A Minibinder for a Rokubacterial Transcriptional Regulator, Edit by Edit

The target is a transcriptional regulator from Candidatus Rokubacteria bacterium; the sequence shown may be only one domain of it.

Target sequence: MGSQATAAGVKTAEFRHARSCHNHLAGRSGVVLLEDLLARGWVVQERKAYVLTDLGHLELTRRGFALRPAMKGLGCTDLTERRDHLAGPLGRALLDALLAHGRLARRRSSRELLVRRRIL

Starting binder sequence: SKVDELLESFYKKSDKIISDFENKEDPTKKDAKNVYKDLKSTHKKHLKKLKKIAKSDEEYKDAKEKLDFDYAQSLIYFGNYVEFNHPELLNQ

Backbone model:
């Protein structure tokens, strides 16, 4: 599975699946994460910002994420998915936690991330 | 590979350009314009080097697409950051 797998490069399943973007989770995995958080009511959208709810803080703490209450994130349009992934302080904290818990892993010399376990 | 190192170098440099701005307490409109200028310059320099080190047209095209994508994504992120944290800098 090399860079020559497609003519487009950035449209490979691996690149689109999970990558880092300025220290936040991007790609399909990043979009799905944000949408899952919204669907569960763990974050709410306020214009371009996303705010961790009390429920989200409780539930993510139960899952081993050390997040601050009412933490804010910033929406960042994902160019492959044409939907938001979560950036800013909350997005950065979630990526850091997912890496620390081993749910994601970094590839050496690559923006791609490996999804090792269910993110939520 | 040298291409992978070039792609990583672009990511690191673009991240530093943006994070240096994020760490400013009172950024100016000129500071924001300089971020755009520096991102553009970095992108152009990396494309030029990519042309020299790519071993085939296919490798060049694939890597260029990743560079262009990362550049575009950086512009989107930075624009949103300024709009949210420093909206006064967006006035005409």
């Amino acid at each position: 599975m090399g860079s020559q797998a497609t003519a487009a490069g950035v449209k490979t399943a691996e690149f689109r699946h999970a990558r880092s973007c300025h220290n936040h989770l991007a790609g399909r995995s990043g979009v799905v994460l944000l949408e899952d958080l919204l669907a569960r009511g763990w974050v709410v959208q306020e214009r371009k910002a996303y705010v961790l709810t009390d429920l989200g803080h409780l539930e993510l703490t139960r899952r081993g994420f050390a997040l601050r209450p009412a933490m804010k994130g910033l929406g960042c349009t994902d160019l492959t998915e044409r939907r938001d992934h979560l950036a800013g302080p909350l997005g950065r904290a979630l990526l850091d936690a997912l890496l620390a818990h081993g749910r994601l892993a970094r590839r050496r010399s690559s923006r791609e991330l490996l999804v090792r376990r269910r993110i939520l | 590979s040298k291409v992978d190192e070039l792609l990583e170098s672009f990511y690191k440099k673009s991240d530093k350009i943006i994070s240096d701005f994020e760490n400013k307490e009172d950024p100016t409109k000129k500071d924001a314009k300089n971020v755009y200028k520096d991102l553009k310059s970095t992108h152009k320099k990396h494309l030029k080097k990519l042309k020299k080190i790519a071993k085939s047209d296919e490798e060049y095209k694939d890597a260029k697409e990743k560079l262009d994508f990362d550049y575009a994504q950086s512009l989107i992120y930075f624009g949103n950051y300024v709009e949210f944290n420093h909206p006064e800098l967006l006035n005409q």

Every structure and every outcome below is computed: the verdicts on binding reflect how good the interface is predicted to be, and no experiment stands behind them.

1. The starting design serves as the first baseline. Step 1 makes the edit D4Y, near the beginning of the binder's helix 1, trading a small acid for a large aromatic. The model suggests that D4Y leaves affinity for the target about where it was, so the baseline stays. D4 only grazes the target's S109, while Y4 lies against both S109 and S110. Elsewhere, the binder's K66 gains a salt bridge with the target's E112. The extra contact brings no predicted gain, perhaps because two small serines offer an aromatic ring little to hold.

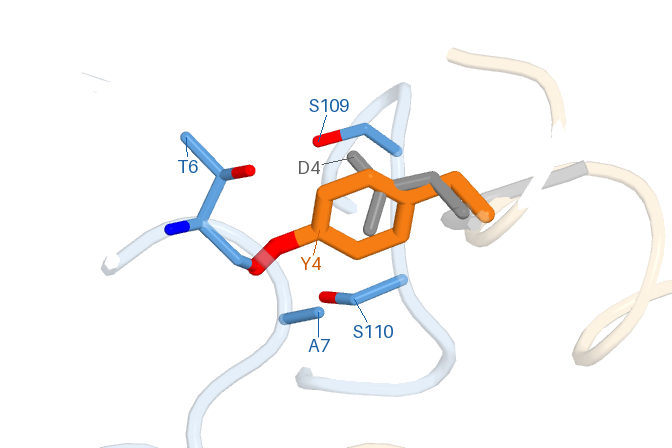
Close-up of D4Y, with the old side chain in gray, the new one in orange and the target's T6, A7, S109 and S110 in blue. Dashes in these pictures mark polar contacts in a single prediction; some don't hold up in repeat predictions, and the text doesn't count them.

2. Step 2 makes two edits in helix 3, Q73A and F84I, both to smaller side chains. Note re Q73A with F84I: together they are predicted to weaken affinity for the target, and neither is kept. In the baseline, Q73 sits against the target's C21 and L79 and hydrogen-bonds to the backbone of T77 and L79, while F84 rests on A49 and L74. The edited model is too uncertain for its new contacts to be read. Alanine cannot make the side-chain hydrogen bonds of Q73, which may be part of the loss, but the two edits cannot be separated here.

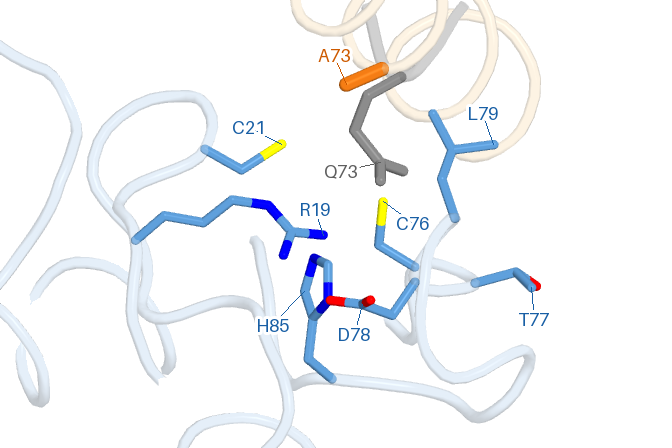
Close-up of Q73A, with the target's R19, C21, C76, T77, D78, L79 and H85.

3. Step 3 pairs F69L with A72L, both in helix 3, so one hydrophobic side chain shrinks and another grows. The F69L, A72L form of the binder is predicted to grip the target more tightly, and it becomes the baseline. F69 touches the target's V10, F15, R19, L79 and T80; L69 keeps F15, L79 and T80. At position 72, alanine just reaches L79, whereas leucine packs firmly against it. In helix 1, S14 and D15 both pick up the target's R111, by a hydrogen bond and a salt bridge, and E8 settles on S109, while Y11 gives up its contacts with H22 and N23. Better hydrophobic packing around L79 is a plausible reason, though the step doesn't say which edit matters more.

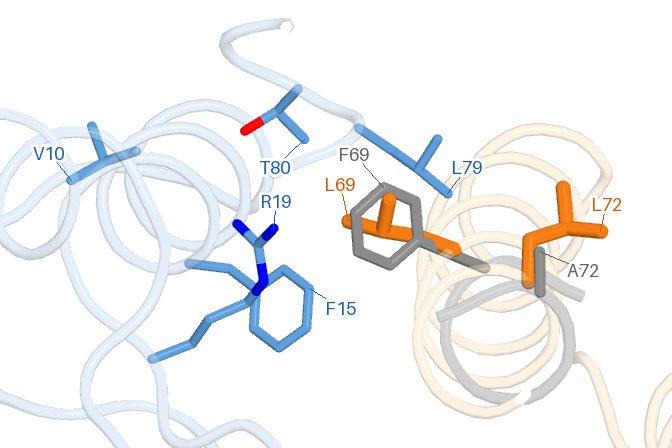
Close-up of F69L and A72L, with the target's V10, F15, R19, L79 and T80.

4. Step 4 returns to position 69 with L69W, replacing leucine with the largest aromatic side chain. The model suggests that L69W leaves affinity for the target far lower than before, and L69 stays. That leucine lies against the target's F15, L79 and T80; with tryptophan, no reliable set of contacts emerges. The likely reason is size: this hydrophobic spot took phenylalanine in the starting design, but tryptophan is bulkier still.

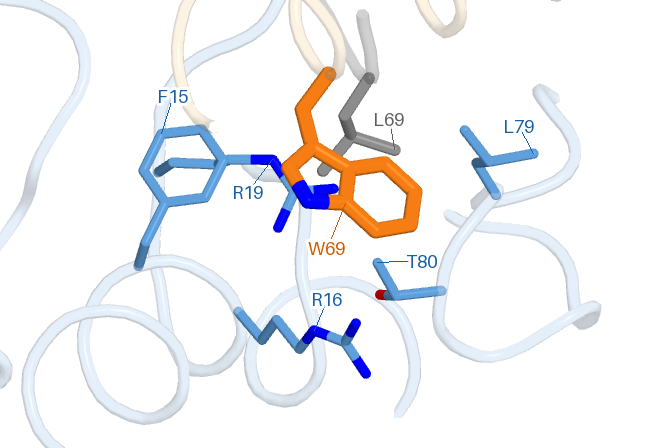
Close-up of L69W, with the target's F15, R16, R19, L79 and T80.

5. Step 5 makes L72E, putting an acid where step 3 placed a leucine. Note re L72E: predicted affinity for the target stays about as it is, and the baseline is unchanged. L72 packs on the target's L79, and E72 hardly reaches it. S14 and D15 also lose their bonds to R111, while Y11 gains a hydrogen bond to the target's S20. Since the result barely moves, the leucine contact at 72 is probably not essential, which hints, without proving it, that F69L did more of the work in step 3.

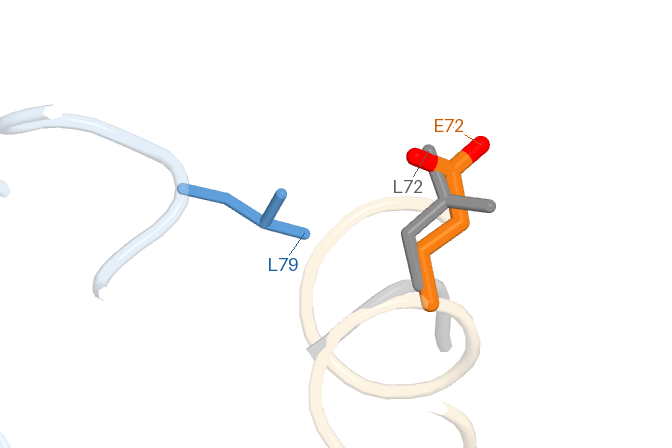
Close-up of L72E, with the target's L79.

6. Step 6 makes N80H, toward the end of helix 3, exchanging a small amide for an aromatic ring that can also hydrogen-bond. The N80H form of the binder is predicted to grip the target more tightly, so H80 joins the baseline. N80 packs on the target's L74 and hydrogen-bonds to the backbone of G75. H80 keeps L74, adds C76, and hydrogen-bonds to both the backbone and the side chain of T77. Nearby, I76 now touches T77, while Q73 loses its packing on L79 and S14 its bond to R111. Histidine suits this spot, it seems, because it combines a packing surface with polar groups.

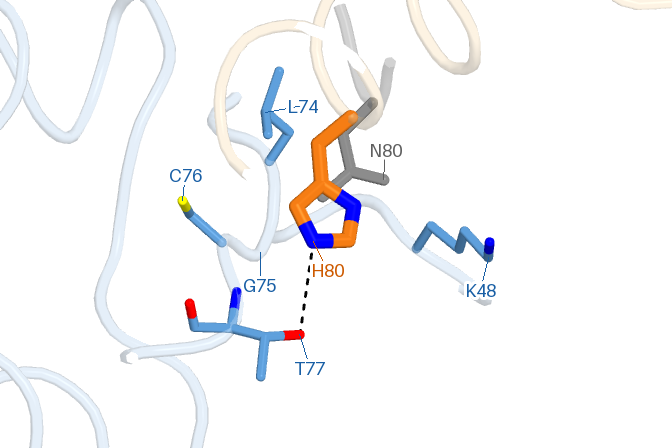
Close-up of N80H, with the target's K48, L74, G75, C76 and T77.

7. Step 7 combines D15Q in helix 1 with Q73E in helix 3: one edit removes a negative charge, and the other adds one. The model suggests that the pair leaves affinity for the target lower than before, and both are dropped. D15 hydrogen-bonds to the target's H22 and forms a salt bridge with R111; Q15 has only a hydrogen bond to N23. Q73 hydrogen-bonds to R19 and to the backbone of T77 and L79; E73 trades these for salt bridges with R19 and R111. The binder also shifts its position, and E8 lets go of S110. Losing the charge at 15 may hurt, but the edits came together and the blame can't be divided.

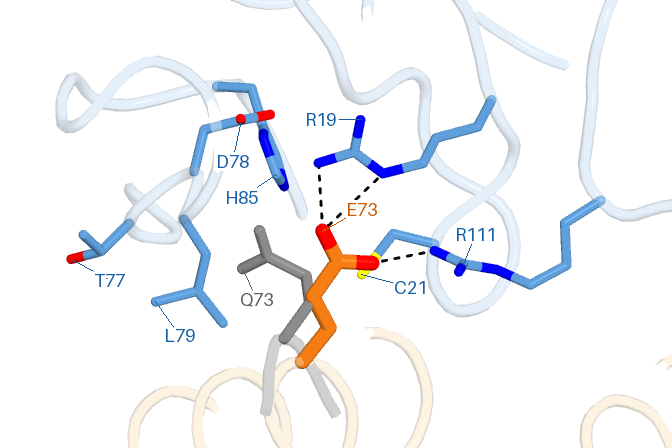
Close-up of Q73E, with the target's R19, C21, T77, D78, L79, H85 and R111.

8. Step 8 makes Q73D alone, giving position 73 a shorter acid. Note re Q73D: it is predicted to weaken affinity for the target by a large margin, and Q73 remains. D73 gains salt bridges with the target's R19 and R111, yet loses the hydrogen bonds to the backbone of T77 and L79. D15 loses its own salt bridge with R111, and H80 its packing on L74. An uncharged side chain long enough to reach that backbone seems worth more here than extra charge pairing.

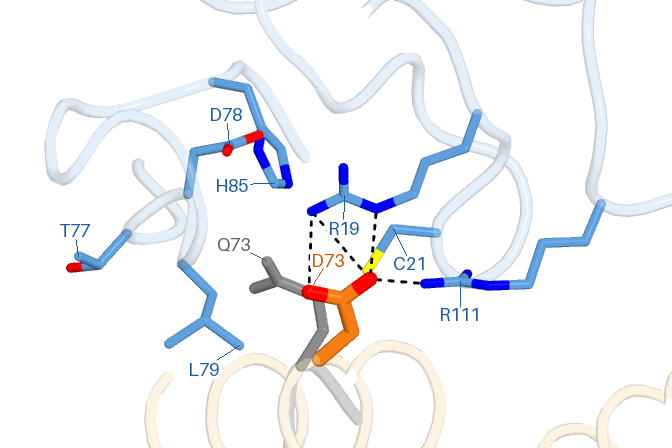
Close-up of Q73D, with the target's R19, C21, T77, D78, L79, H85 and R111.

9. Step 9 makes L7F in helix 1, at a position with no steady contact with the target. The L7F form of the binder is predicted to grip the target more tightly, and F7 enters the baseline. The new ring merely brushes the target's S109. Around it, Y11 now packs on S110, D15 packs on H22 and E22 hydrogen-bonds to H22, while E8 loses its contacts with S110. The benefit may therefore be indirect, through a slightly resettled helix 1, but the contacts don't settle the matter.

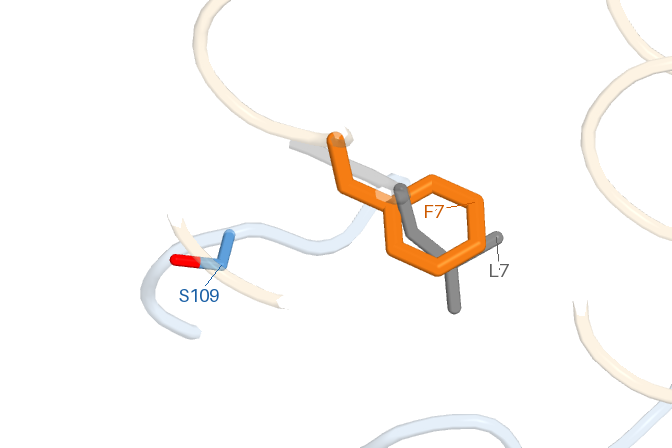
Close-up of L7F, with the target's S109.

10. Step 10 makes L75S in helix 3, swapping a greasy side chain for a small polar one. The model suggests that L75S leaves affinity for the target higher than before, and S75 is carried forward. Neither side chain has a steady contact with the target, and the only listed change is the loss of a hydrogen bond from E8 to S109. Nothing at the interface accounts for the gain.

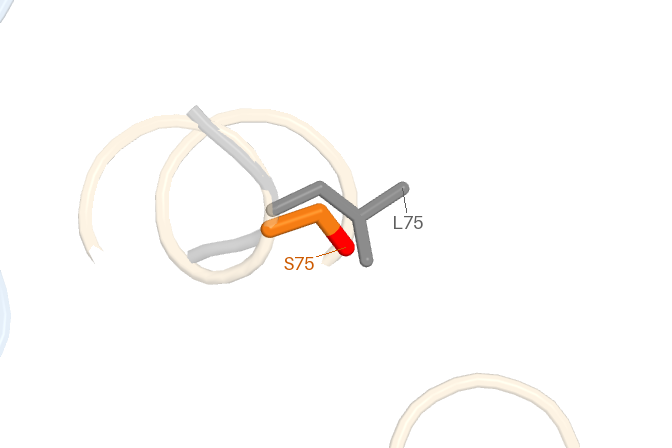
Close-up of L75S, where no target residue lies close enough to be drawn.

11. Step 11 makes Y77N in the middle of the helix 3 contact surface, replacing a large aromatic with a small amide. Note re Y77N: it is predicted to weaken affinity for the target severely, and Y77 stays. The tyrosine packs on the target's H22, H24, C76 and A87; N77 reaches only C21 and C76. D4 and D62, at the edges, also lose their holds on S109 and G9. The simplest reading is that asparagine is too small to fill the space the aromatic ring occupies.

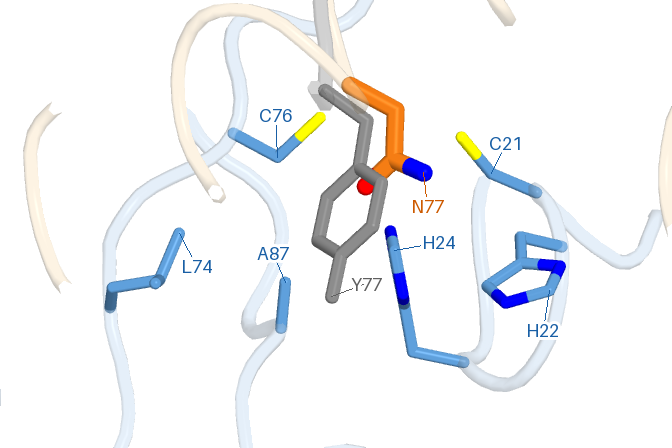
Close-up of Y77N, with the target's C21, H22, H24, L74, C76 and A87.

12. Step 12 makes Y11F in helix 1, which removes a single hydroxyl group and keeps the ring. The Y11F form of the binder is predicted to grip the target much less tightly, so the tyrosine is retained. Y11 packs on the target's S110 and R111, and F11 packs on S109 and R111. Contacts this similar don't explain so large a drop. The lost hydroxyl is the obvious suspect, although the baseline shows no hydrogen bond from it.

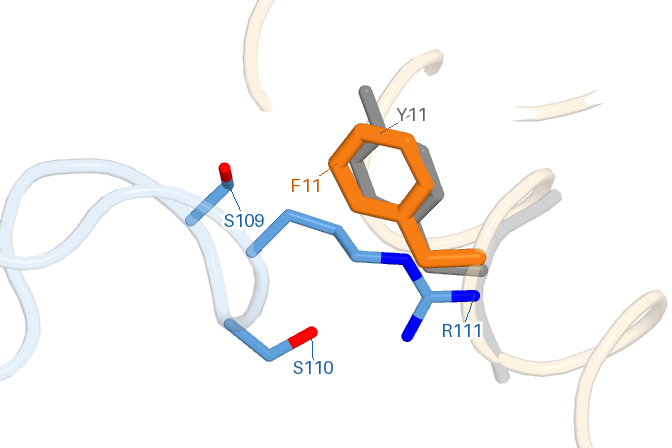
Close-up of Y11F, with the target's S109, S110 and R111.

13. Step 13 makes S1D at the binder's first residue, in a loop, adding a negative charge. The model suggests that S1D leaves affinity for the target about where it was, and the baseline does not change. S1 has no steady contact, and D1 only skims the target's S3. K66 gains a salt bridge with the target's E112, as it did in step 1, again without a predicted benefit. Position 1 appears to lie too far out to matter much.

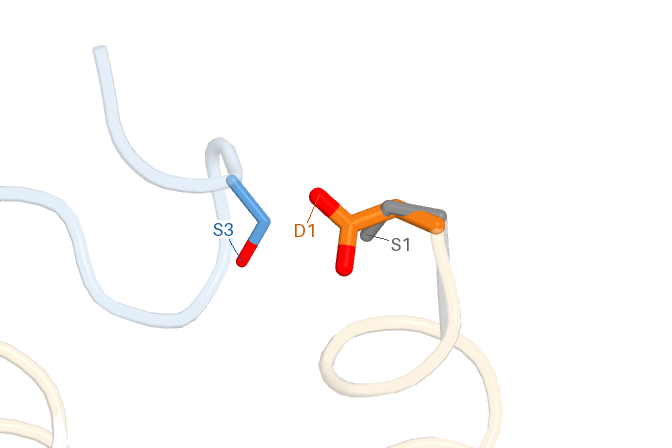
Close-up of S1D, with the target's S3.

14. Step 14 pairs E8P in helix 1 with S74E in helix 3. Note re E8P with S74E: together they are predicted to weaken affinity for the target greatly, and both are set aside. E74 looks productive by itself, with a salt bridge to the target's R111 and contacts with H22, including a hydrogen bond to its backbone, where S74 barely meets R111. P8 packs on S109, which E8 only grazes. Yet D4, D62 and K66 lose contacts with S109, G9 and F15. Proline tends to disrupt helices, so E8P may be the culprit, but no step tests it alone.

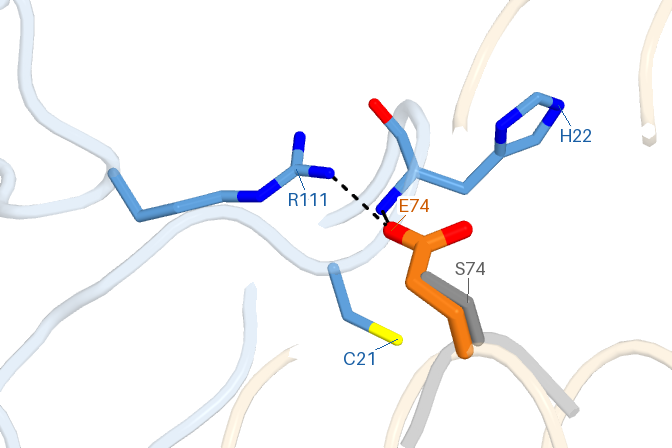
Close-up of S74E, with the target's C21, H22 and R111.

15. Step 15 makes D15E, which keeps the charge and lengthens the side chain. The D15E form of the binder is predicted to grip the target far less tightly, and D15 stays. The aspartate touches and hydrogen-bonds to the target's H22 while forming a salt bridge with R111; E15 keeps only the salt bridge. E22 also loses its bond to H22, and S74's new contacts with that histidine don't make up for it. Length, then, seems to matter here as well as charge.

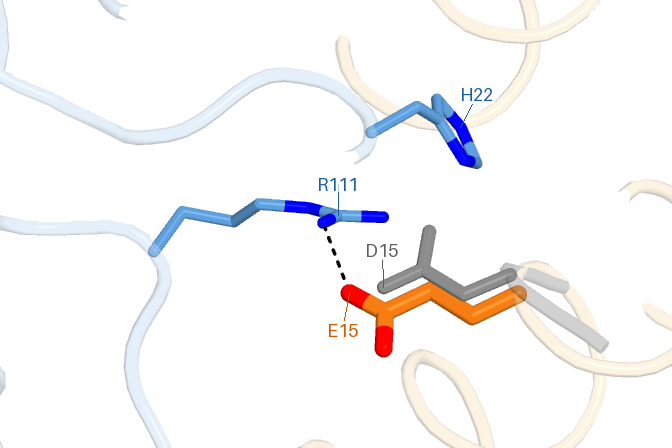
Close-up of D15E, with the target's H22 and R111.

16. Step 16 makes D15S, which keeps a small polar side chain but removes the charge. The model suggests that D15S leaves affinity for the target far lower than before, and the edit is discarded. S15 still hydrogen-bonds to the target's H22, but the salt bridge with R111 is gone. The binder shifts, Y11 finds new hydrogen bonds to S20 and the backbone of N23, and contacts from D4, E22 and D62 disappear. Set beside step 15, this suggests that position 15 needs both its partners, H22 and R111.

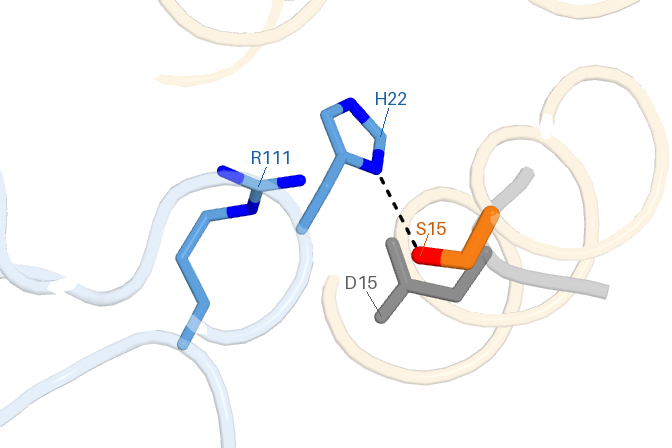
Close-up of D15S, with the target's H22 and R111.

17. Step 17 makes Y77Q, offering position 77 a longer amide than step 11 did. Note re Y77Q: it is predicted to weaken affinity for the target by a wide margin, and Y77 holds its place. Q77 still touches the target's H22, H24 and C76 and adds C21, losing only A87, while D62 loses G9. With so much contact kept, the missing aromatic ring is the likeliest cause.

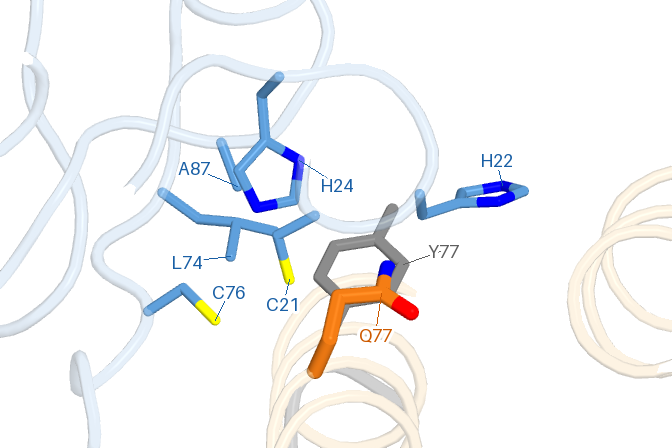
Close-up of Y77Q, with the target's C21, H22, H24, L74, C76 and A87.

18. Step 18 makes I18W in helix 1, exchanging a medium-sized hydrophobic side chain for a very large one. The I18W form of the binder is predicted to grip the target much less tightly, and isoleucine is kept. Both side chains pack on the target's H22, but with W18 in place D15 loses its hydrogen bond to, and packing on, that same histidine. D4 also loses its backbone hydrogen bond to S109. The bulk of tryptophan probably crowds out D15, and small gains by L69 and Y77 don't compensate.

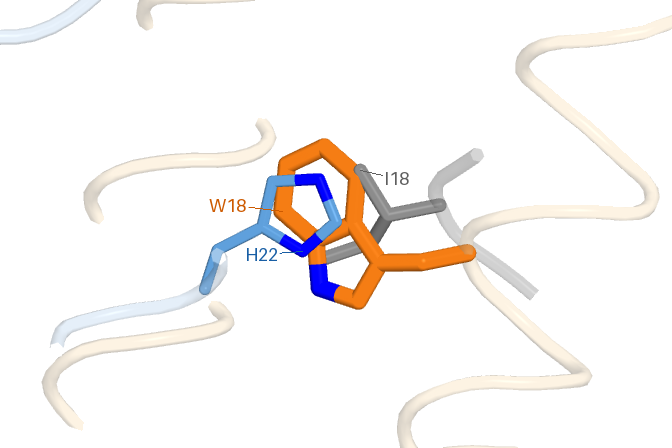
Close-up of I18W, with the target's H22.

19. Step 19 makes Y77T, putting a small, branched polar side chain at position 77. The model suggests that Y77T leaves affinity for the target far lower than before, and the baseline stands. T77 touches only C76 on the target, giving up H22, H24 and A87, and D4 and D62 lose packing on S109 and G9. As with asparagine, the side chain is probably too small, and it lacks the ring.

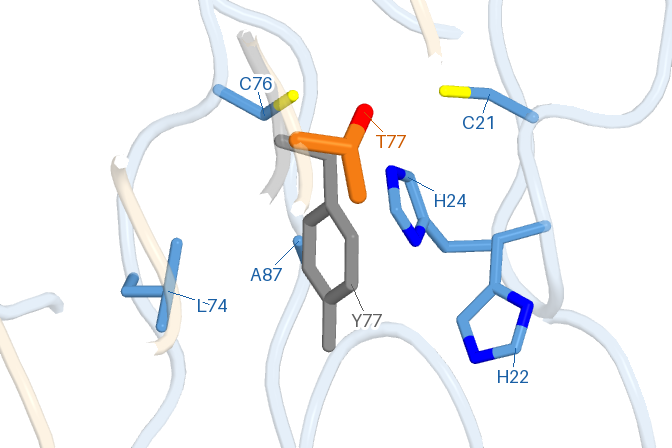
Close-up of Y77T, with the target's C21, H22, H24, L74, C76 and A87.

The best design overall is the baseline set in step 10, which carries F69L, A72L, N80H, L7F and L75S. It is predicted to bind far better than the starting design.

Final binder sequence: SKVDELFESFYKKSDKIISDFENKEDPTKKDAKNVYKDLKSTHKKHLKKLKKIAKSDEEYKDAKEKLDLDYLQSSIYFGHYVEFNHPELLNQ

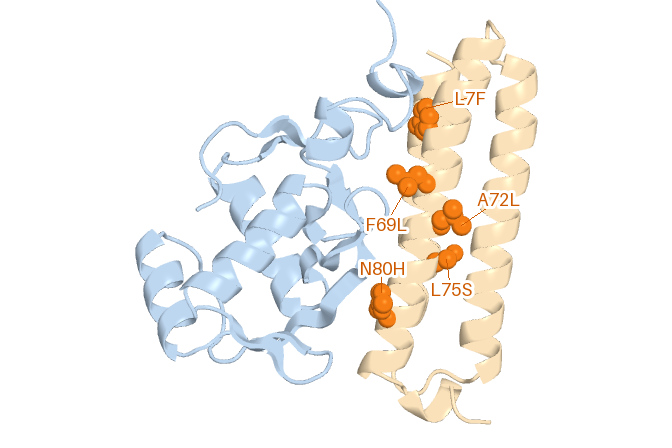
The whole final complex, with the target in pale blue, the binder in pale orange and the side chains that differ from the start as orange spheres.

What this target wants from a binder

The predictions favor a binder that lays one helix along the target's C21, H22, H24 and L74 to T80 while a second helix holds H22 and R111. On the first of these, binder position 77 calls for tyrosine: asparagine, glutamine and threonine all fare far worse. Position 73 favors glutamine, whose neutral side chain hydrogen-bonds to the backbone of T77 and L79. Aspartate there is heavily penalized, and the alanine and glutamate versions also lose, though each was tried alongside another edit. Position 80 favors histidine over asparagine. Position 69 wants a hydrophobic side chain smaller than tryptophan; leucine is the present choice, though its advantage over phenylalanine was never tested alone. Position 72 is forgiving.

On the second helix, position 15 favors aspartate, short and charged, to serve H22 and R111 together. Position 11 favors tyrosine over phenylalanine, for reasons the contacts leave open, and position 18 favors isoleucine over tryptophan.

The predictions advise against oversized aromatics beside H22 or F15, and against trading the hydrogen bonds of Q73 for new salt bridges. They also warn against counting contacts: D4Y gains some without improving, while L7F and L75S improve with little or no direct contact of their own.